# Tuning an antibody Fv against the ATP synthase epsilon chain

An exposed valine sits on a strand of the ATP synthase epsilon chain from Streptococcus pyogenes serotype M2, and the starting antibody surrounds it with heavy-chain side chains. All structures and binding outcomes here come from computation, not measurement.

Target: MTQMTVQVVTPDGIKYDHHAKCISVTTPDGEMGILPNHINLIAPLQVHEMKIRRGGEDEKVDWIAINGGIIEIKDNVVTIVADSAERDRDIDVSRAERAKLRAEREIAQAETTHNIDEVRRAKVALRRALNRINVSKK

Starting Fv: VH: QVQLVQSGAEVKKPGASVKVSCKASGYSLLFDLIHWVRQAPGQGLEWMGRIIPLKGWIKYAPRLQDRVTMTRDTSTSTVYMELSSLRSEDTAVYYCARYSDGGLSYWGQGTTVTVSS VL: DVVMTQSPLSLPVTLGQPASISCKSSQSLLDDDEEYRLNWFQQRPGQSPRRLIYWASNRASGVPDRFSGSGSGTDFTLKISRVEAEDVGVYYCMQNLHTPLTFGQGTRLEIK

Predicted complex (target, then binder):
Amino acid sequence: MTQMTVQVVTPDGIKYDHHAKCISVTTPDGEMGILPNHINLIAPLQVHEMKIRRGGEDEKVDWIAINGGIIEIKDNVVTIVADSAERDRDIDVSRAERAKLRAEREIAQAETTHNIDEVRRAKVALRRALNRINVSKK
Amino acid sequence: QVQLVQSGAEVKKPGASVKVSCKASGYSLLFDLIHWVRQAPGQGLEWMGRIIPLKGWIKYAPRLQDRVTMTRDTSTSTVYMELSSLRSEDTAVYYCARYSDGGLSYWGQGTTVTVSS
Amino acid sequence: DVVMTQSPLSLPVTLGQPASISCKSSQSLLDDDEEYRLNWFQQRPGQSPRRLIYWASNRASGVPDRFSGSGSGTDFTLKISRVEAEDVGVYYCMQNLHTPLTFGQGTRLEIK
Repeated sequence: MTQMTVQVVTPDGIKYDHHAKCISVTTPDGEMGILPNHINLIAPLQVHEMKIRRGGEDEKVDWIAINGGIIEIKDNVVTIVADSAERDRDIDVSRAERAKLRAEREIAQAETTHNIDEVRRAKVALRRALNRINVSKK
Repeated sequence: QVQLVQSGAEVKKPGASVKVSCKASGYSLLFDLIHWVRQAPGQGLEWMGRIIPLKGWIKYAPRLQDRVTMTRDTSTSTVYMELSSLRSEDTAVYYCARYSDGGLSYWGQGTTVTVSS
Repeated sequence: DVVMTQSPLSLPVTLGQPASISCKSSQSLLDDDEEYRLNWFQQRPGQSPRRLIYWASNRASGVPDRFSGSGSGTDFTLKISRVEAEDVGVYYCMQNLHTPLTFGQGTRLEIK
């Protein structure tokens, strides 16, 4: 097989559904490239961008902000089940920038009160906002 | 080759409920999107809804949302469709189907449900 | 809901001759990546539906190359270049861009 099927699924529905020749994702162990005929795998995904090469001479590349999820690779089908995912062109950059500022303020406030759980939640929110801003510039 | 196996035929009285199961032979459905479609005798196809078994995320067809319930058992990798308050017009073959490659790529064998008094 | 209208509803065809089935949708089926979310299914007598075509023109694995799909916007066509005896059955189009998923009424293909 010279391509695989990639689908990104959220509670709202399918956010991406195409053939691909190459995919790059980020796991806790690092960046992982996926090509057709990859072995079966289930792994968690970090809050990070996903890169999808559709192939062809036009070098079409799709970018998706994955805000945490699980990937399954099985029989040339790659399925990402994520609570939140956005295509680069679907990202509201202004909202993402406001979320970044809000998260930064929450971190500063939570650190002055030594609220470890609040710092952790605010840092996750910051990573998600930065991920969206980064993907929107692609 | 993926094979979806459904529970056997059912005969029900009006007002009862029916629960149909769907499981892949030797294969986990947890990461799949599983759709339910029914077909009344001599009629076309009607989409009922779909579930993602890993997370239990569901969409129902609006016409049926008050009577249909989709569930799953993650330990057995099985999905279920339950239709309540059965009427004679619910007599149909009920199919589960796996979504892949932009459509409903693999269909179960179907479960005949007959509602008669 | 998106209404899918097939024509003809009954299609008698001479063995070895071409056949053509039309499907029209009440809304455009073009997605944001410029793919048409239109599928074709075949249902032989007494069997479950079998997918023939996805994304308007892509043949599913194991489908003979005498089957082809085409179309754009709201107008789609399934063609069989040479009808064989095993092609007897009902053919359905389906859209999966808009929820709920909706099917055409079906086209019954018969050998005359």

Numbering is sequential along each chain. The valine, target Val81, belongs to a hydrophobic surface with Val9, Ile42 and Ile70, bordered by Glu72 and Lys74. The light chain meets a more polar region that includes target Asp17, His18, His19 and several arginines. Each round is compared with the parent sequence, meaning the best design so far.

## Round 1: heavy-chain Lys55Trp/Trp57Leu, light-chain Asp32Gln/Trp55Tyr

Heavy-chain Lys55 and Trp57 lie against target Val81, with Trp57 also covering Thr10 and Pro11. Light-chain Asp32 makes a backbone hydrogen bond to target Arg89, and light-chain Trp55 spans target Asp17 to His19.

The result is a large predicted loss. No reliable complex emerges, so contacts cannot explain it, although shrinking both interface tryptophans may contribute.

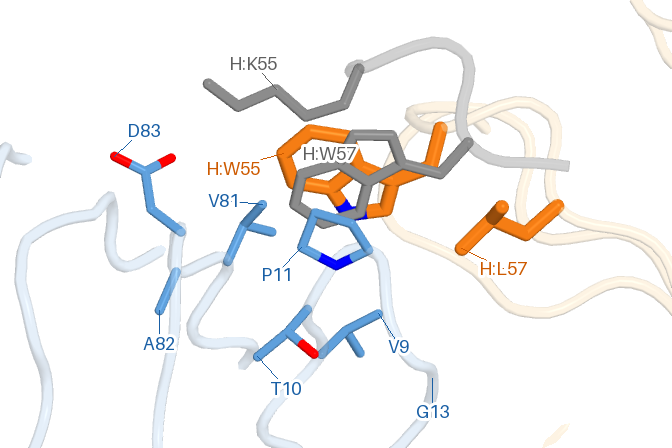
Heavy-chain Trp57Leu/Lys55Trp near target Pro11 and Val81, with old side chains gray, new ones orange and target residues blue. Throughout, dashed lines are the polar contacts of just the one model drawn; the discussion ignores those that don't recur across predictions.

## Round 2: heavy-chain Asp32Gln/Ile52Leu/Tyr99Trp, light-chain Leu97Arg

Heavy-chain Ile52 touches target Val9, while heavy-chain Tyr99 rests on target Ile14 and Asp17 and hydrogen-bonds to the latter. The other two residues have no stable contact.

Predicted affinity rises, and all four substitutions carry forward. In the heavy chain, Gln32 hydrogen-bonds to target Glu72, Leu52 moves to target Val81, and Trp99 keeps the Ile14 packing and Asp17 bond. Light-chain Arg97 finds no partner. A neutral amide probably suits the nearby glutamate better than an acid does, which may help offset lost hydrogen bonds to target Lys74, but no substitution is isolated.

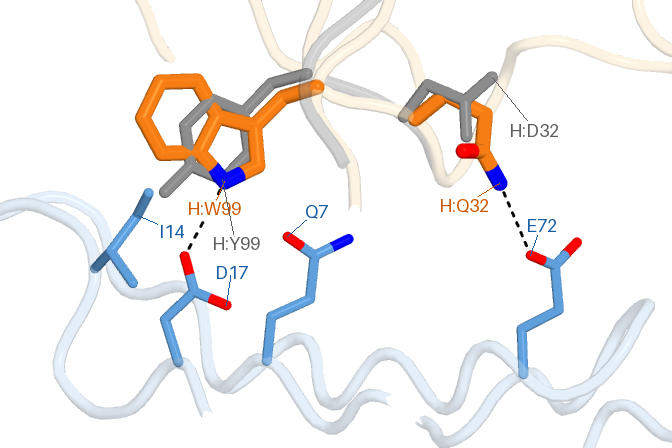
Heavy-chain Tyr99Trp/Asp32Gln with target Gln7, Ile14, Asp17 and Glu72.

## Round 3: heavy-chain Leu29Phe/Gln32Asp/Trp99Tyr, light-chain Glu35Asp

Heavy-chain Gln32 bonds to target Glu72, Trp99 engages target Ile14 and Asp17, and Leu29 has no lasting contact. Light-chain Glu35 hydrogen-bonds to target His18.

This variant ranks lower. Heavy-chain Asp32 bonds to target Gln7 instead, while heavy-chain Tyr99 and light-chain Asp35 keep their predecessors' partners. The restored negative charge may be costly, as may a lost salt bridge from light-chain Asp33 to target Arg89.

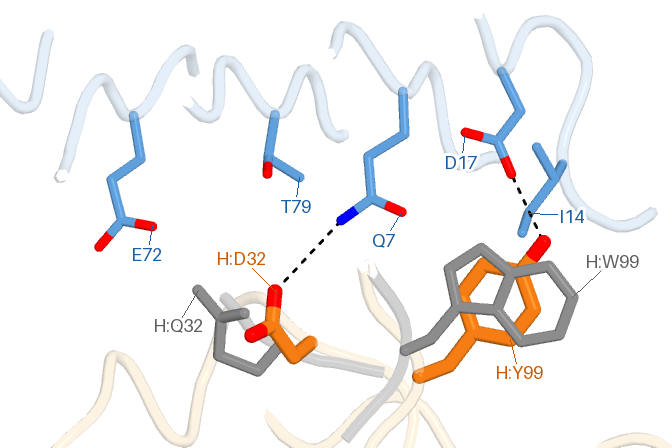
Heavy-chain Trp99Tyr/Gln32Asp with target Gln7, Ile14, Asp17 and Glu72.

## Round 4: heavy-chain Phe31Leu/Leu33Ala/Lys55Leu/Trp99Tyr

Phe31 sits on target Ile42, Ile70, Glu72 and Val81, and Leu33 on target Val9 and Ile14. Lys55 meets target Val81, and Trp99 target Ile14 and Asp17.

Predicted affinity falls sharply, with no dependable binding mode to inspect. Trimming several side chains together plausibly leaves the hydrophobic surface poorly covered.

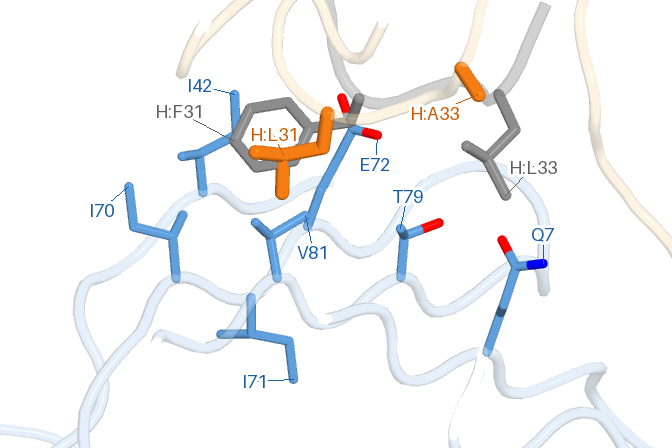
Heavy-chain Phe31Leu/Leu33Ala beside target Ile42, Ile70 and Val81.

## Round 5: heavy-chain Leu33Tyr/Trp57Thr/Trp99Tyr, light-chain Glu34Trp

Heavy-chain Leu33 touches target Val9 and Ile14, Trp57 covers target Val9 to Pro11 and Val81, and Trp99 meets target Ile14 and Asp17. Light-chain Glu34 only grazes target Lys60.

The design ranks far lower and cannot be placed with confidence. Threonine is unlikely to replace an indole's broad surface, though the cause remains unresolved.

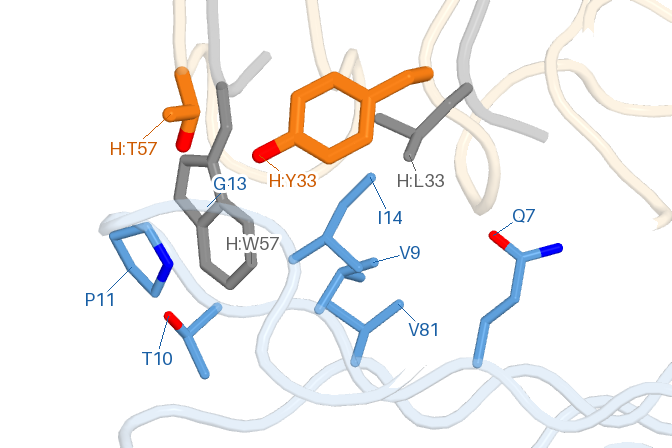
Heavy-chain Trp57Thr/Leu33Tyr near target Val9, Pro11, Ile14 and Val81.

## Round 6: heavy-chain Phe31Leu/Lys55Val/Trp99Tyr, light-chain Thr99Val

Heavy-chain Phe31 and Lys55 share target Val81, and heavy-chain Trp99 lies on target Ile14. Light-chain Thr99 has no regular partner.

A large predicted loss follows. In the heavy chain, Leu31 keeps the phenylalanine's partners and Tyr99 adds packing on target Gln7 and Asp17, but Val55 and neighboring Leu54 both lose target Val81. A short, branched valine may lack the reach of lysine's hydrocarbon stem, although the other substitutions could share the blame.

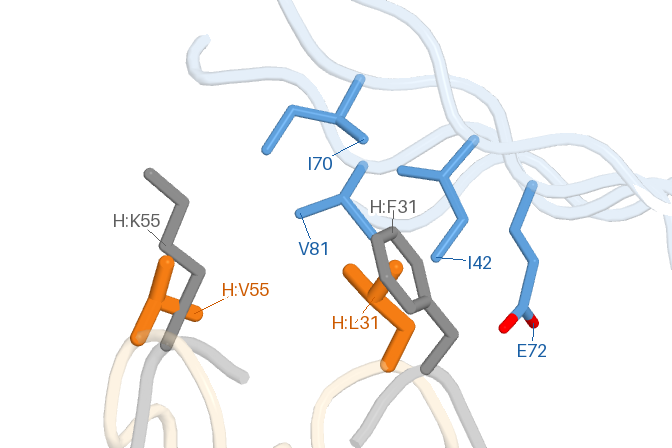
Heavy-chain Phe31Leu/Lys55Val with target Ile42, Ile70, Glu72 and Val81.

## Round 7: light-chain Asn58Gln

Asn58 just brushes target His19. Predicted affinity is essentially unchanged, and the parent sequence stays.

Gln58 makes no persistent contact. Target His19 loses a hydrogen bond from light-chain Tyr54 and gains one from heavy-chain Asp101, suggesting that this edge can trade polar partners cheaply.

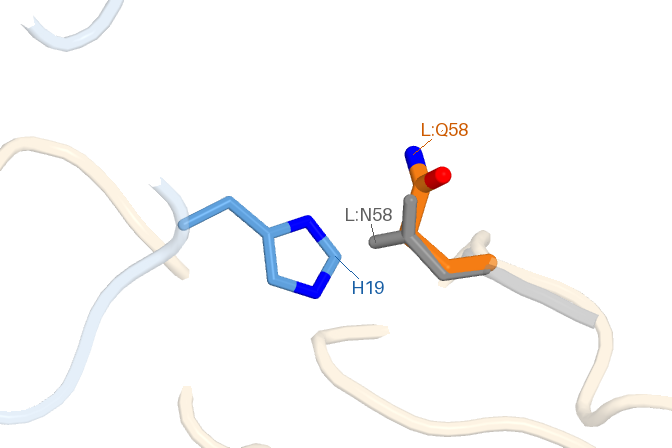
Light-chain Asn58Gln beside target His19.

## Round 8: heavy-chain Gln32Asp/Lys55Ala/Trp99Tyr, light-chain Arg97Leu

Heavy-chain Gln32, Lys55 and Trp99 contact target Glu72, Val81 and the Ile14/Asp17 pair, respectively. Light-chain Arg97 has no stable contact.

The variant ranks far below the parent sequence. Heavy-chain Asp32 forms a salt bridge with target Lys74 but sits close to Glu72, and heavy-chain Ala55 loses Val81. Contacts at the other two positions are unchanged. Repulsion and lost packing probably outweigh the new ion pair.

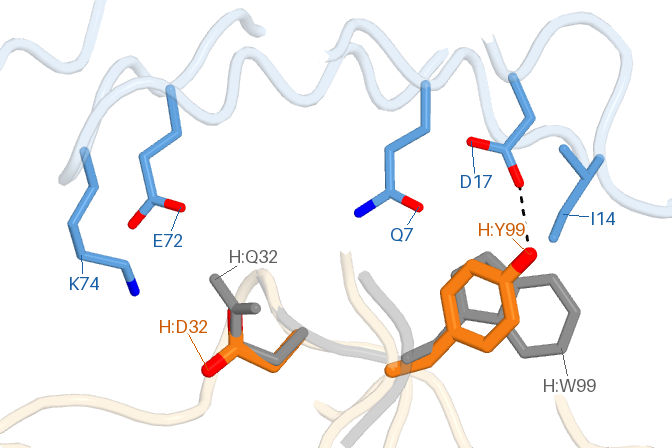
Heavy-chain Trp99Tyr/Gln32Asp with target Ile14, Asp17, Glu72 and Lys74.

## Round 9: heavy-chain Phe31Asn/Arg50His/Leu54Ile/Asp101Leu

Phe31 covers the hydrophobic patch, Arg50 skims target Gly13, Leu54 touches target Val81, and Asp101 hydrogen-bonds to target Thr5.

The predicted loss is large. Asn31 bonds to target Glu72 but leaves Ile42, Ile70 and Val81, while Ile54 hardly reaches that valine. His50 stays marginal, and Leu101 rests on target Thr5 and His19. The new hydrogen bond seems a poor exchange for so much nonpolar packing.

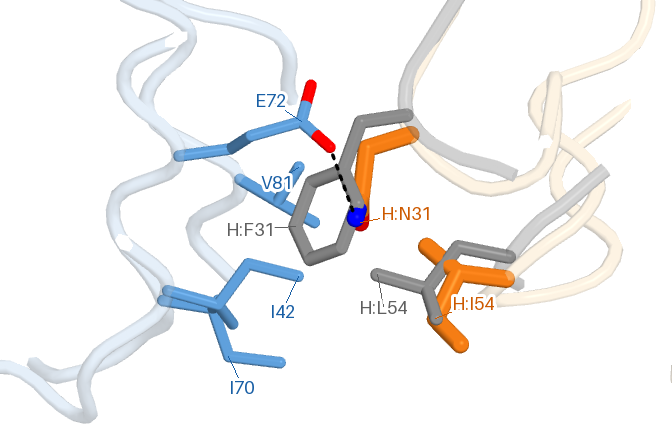
Heavy-chain Phe31Asn/Leu54Ile near target Ile42, Ile70, Glu72 and Val81.

## Round 10: heavy-chain Leu29Phe, light-chain His98Gln

Neither original residue consistently touches the target. The pair ranks higher and joins the parent sequence.

The replacements make no steady contact either, but nearby heavy-chain residues gain some: Ser28 bonds to target Glu72, Phe31 reaches target Thr79, and Gln32 bonds to target Gln7. Some packing on target Val9 is lost. Phe29 may reshape CDR-H1, since the same Ser28 and Phe31 contacts accompany it in round 3. That combination ranks lower, however, and light-chain Gln98 may also matter here.

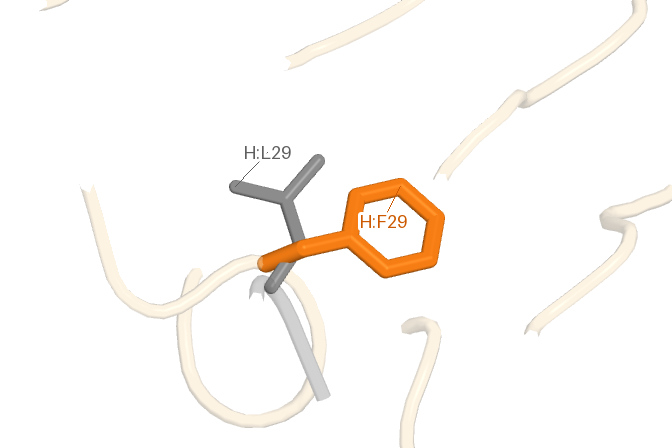
Heavy-chain Leu29Phe, with no target residue near enough to draw.

## Round 11: light-chain Asp33Glu

Asp33 lies against target His18 and makes a backbone hydrogen bond to target Arg54. The ranking holds about level, so the substitution is not kept.

Glu33 preserves both contacts, reaches target Tyr16 and forms a salt bridge with target Arg87. The costs of desolvating and ordering a longer charged side chain may cancel those additions.

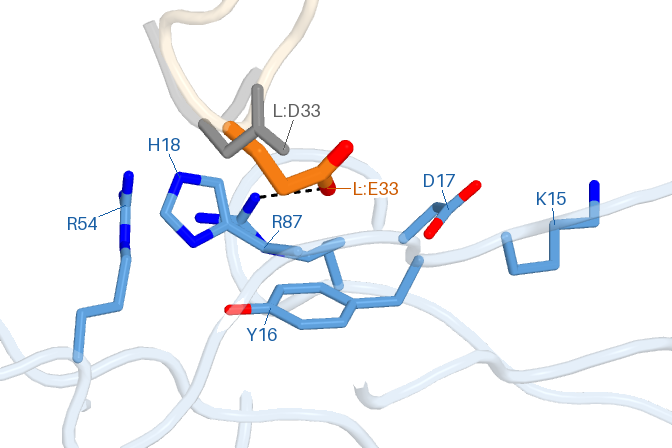
Light-chain Asp33Glu among target Tyr16, His18, Arg54 and Arg87.

## Round 12: heavy-chain Ser100Leu

Ser100, in CDR-H3, has no lasting target contact. The substitution brings a predicted gain and carries forward.

Leu100 settles against target Thr5 and Val77, while heavy-chain Asp101 gains a hydrogen bond to target His19. The credit here belongs to a single substitution. Leucine probably buries threonine and valine methyl groups that serine is too small and polar to cover.

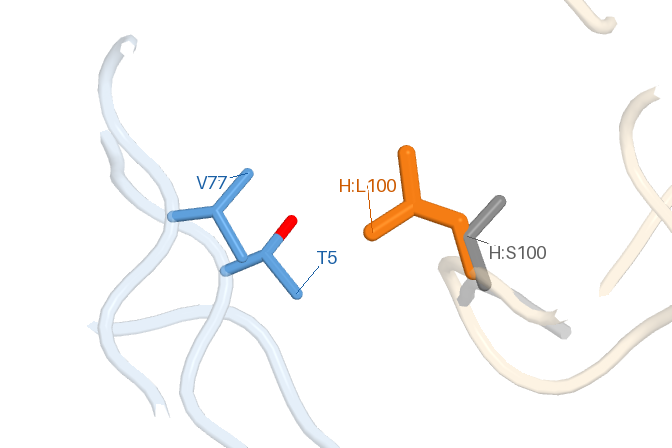
Heavy-chain Ser100Leu with target Thr5 and Val77.

## Round 13: heavy-chain Asp101Asn

Asp101 hydrogen-bonds to target Thr5 and His19. Predicted affinity hardly moves, and the parent sequence keeps aspartate.

Asn101 retains the Thr5 bond, while light-chain Tyr54 takes over at target His19. The negative charge therefore appears dispensable.

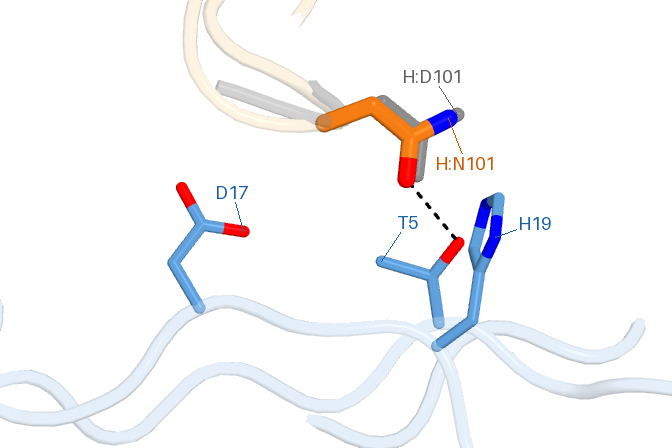
Heavy-chain Asp101Asn near target Thr5, Asp17 and His19.

## Round 14: heavy-chain Gln32Asp/Ile58Thr/Trp99Tyr/Leu100Pro

Gln32 now bonds to target Gln7 and Thr79, Trp99 meets target Ile14 and Asp17, and Leu100 covers target Thr5 and Val77. Ile58 has no regular partner.

Predicted affinity falls steeply. Tyr99 keeps the tryptophan's contacts, but Asp32, Thr58 and Pro100 hold none. Losing both the glutamine's bonds and the leucine's packing is a likely cause, and proline may also distort CDR-H3.

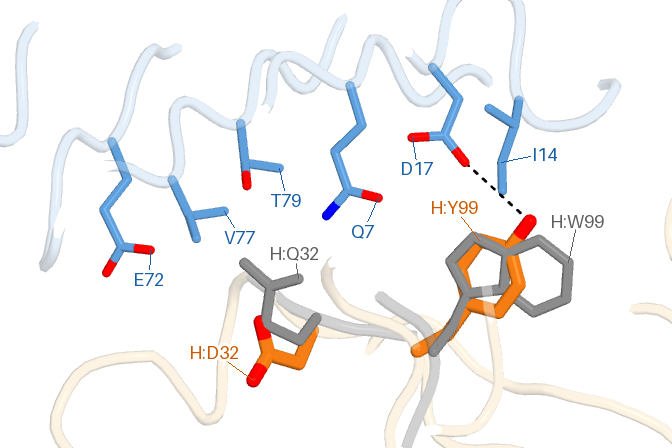
Heavy-chain Trp99Tyr/Gln32Asp with target Gln7, Ile14, Asp17 and Thr79.

## Round 15: heavy-chain Gln32Asp/Ser105Asp, light-chain Tyr36Asn/Arg97Leu

Of these residues, only heavy-chain Gln32 steadily engages the target, at Gln7 and Thr79.

The combination ranks lower. Heavy-chain Asp32 merely grazes those partners, and the other replacements stay unengaged. Light-chain CDR-L1 also loses links to target Arg54, Lys60 and Arg89, perhaps because the light-chain substitutions alter the loop's support.

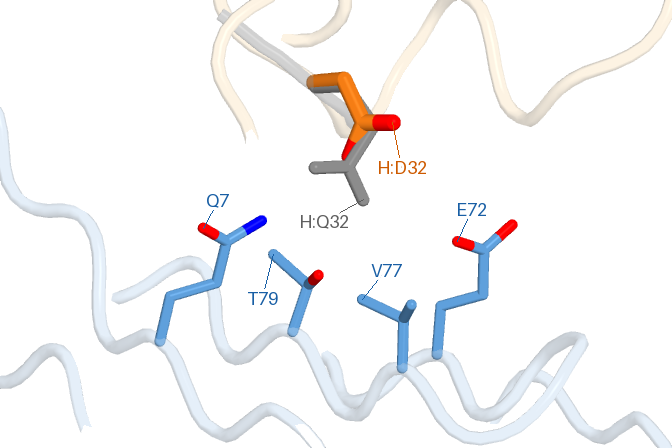
Heavy-chain Gln32Asp near target Gln7, Glu72 and Thr79.

## Round 16: heavy-chain Phe29Ile/Phe31Leu/Trp99Tyr, light-chain Asn58Tyr

Heavy-chain Phe31 covers target Ile42, Ile70, Glu72, Thr79 and Val81, and heavy-chain Trp99 meets target Ile14 and Asp17. The other two residues lack stable contacts.

The outcome is a predicted loss. In the heavy chain, Leu31 keeps only target Glu72 and Val81, Ile29 stays unengaged, Tyr99 holds the same partners, and Ser28 and Gln32 lose their hydrogen bonds. Light-chain Tyr58 skims target His19. Removing both phenylalanines probably loosens the fit of CDR-H1.

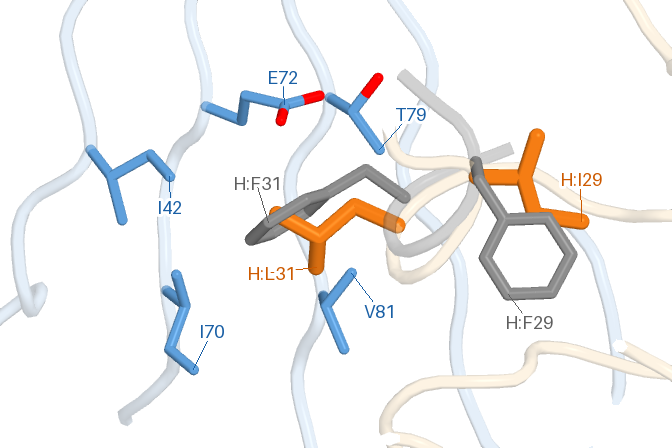
Heavy-chain Phe31Leu/Phe29Ile with target Ile42, Ile70, Thr79 and Val81.

## The resulting design

The best design comes from round 12 and ranks far higher than the start, with a confidently predicted interface. It carries heavy-chain Leu29Phe/Asp32Gln/Ile52Leu/Tyr99Trp/Ser100Leu and light-chain Leu97Arg/His98Gln.

Final Fv: VH: QVQLVQSGAEVKKPGASVKVSCKASGYSFLFQLIHWVRQAPGQGLEWMGRILPLKGWIKYAPRLQDRVTMTRDTSTSTVYMELSSLRSEDTAVYYCARWLDGGLSYWGQGTTVTVSS VL: DVVMTQSPLSLPVTLGQPASISCKSSQSLLDDDEEYRLNWFQQRPGQSPRRLIYWASNRASGVPDRFSGSGSGTDFTLKISRVEAEDVGVYYCMQNRQTPLTFGQGTRLEIK

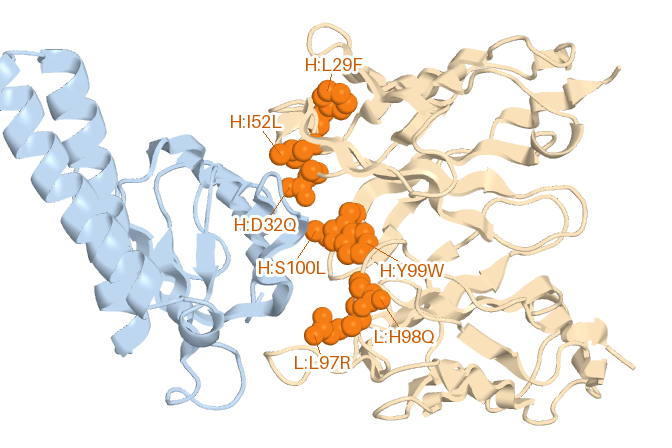
The final complex, with the target pale blue, the binder pale orange and side chains that differ from the start as orange spheres.

## What this target wants from a binder

The predictions favor broad nonpolar coverage of the target's strands. In the heavy chain, that means aromatic Phe31 over target Ile42, Ile70 and Val81, with Leu52, Leu54, long-stemmed Lys55 and Trp57 around the same valine. Heavy-chain Leu33 and Trp99 cover target Ile14, and Trp99 also bonds to target Asp17. Heavy-chain Leu100, against target Thr5 and Val77, is the only predicted gain isolated to one substitution.

At the polar border, the predictions favor neutral heavy-chain Gln32 bonding to target Gln7 and Thr79, possibly helped by heavy-chain Phe29. The light chain supplies Trp55 over target Asp17 to His19 and an acidic CDR-L1 facing target Lys60 and the arginines. Conservative substitutions at light-chain 33 and 58 or heavy-chain 101 make little predicted difference.

The predictions disfavor aspartate at heavy-chain 32, smaller residues at heavy-chain 31 or 57, replacement of heavy-chain Lys55, tyrosine at heavy-chain 99 and proline at heavy-chain 100. Each appears only alongside other substitutions, so these cautions are inferences from combinations.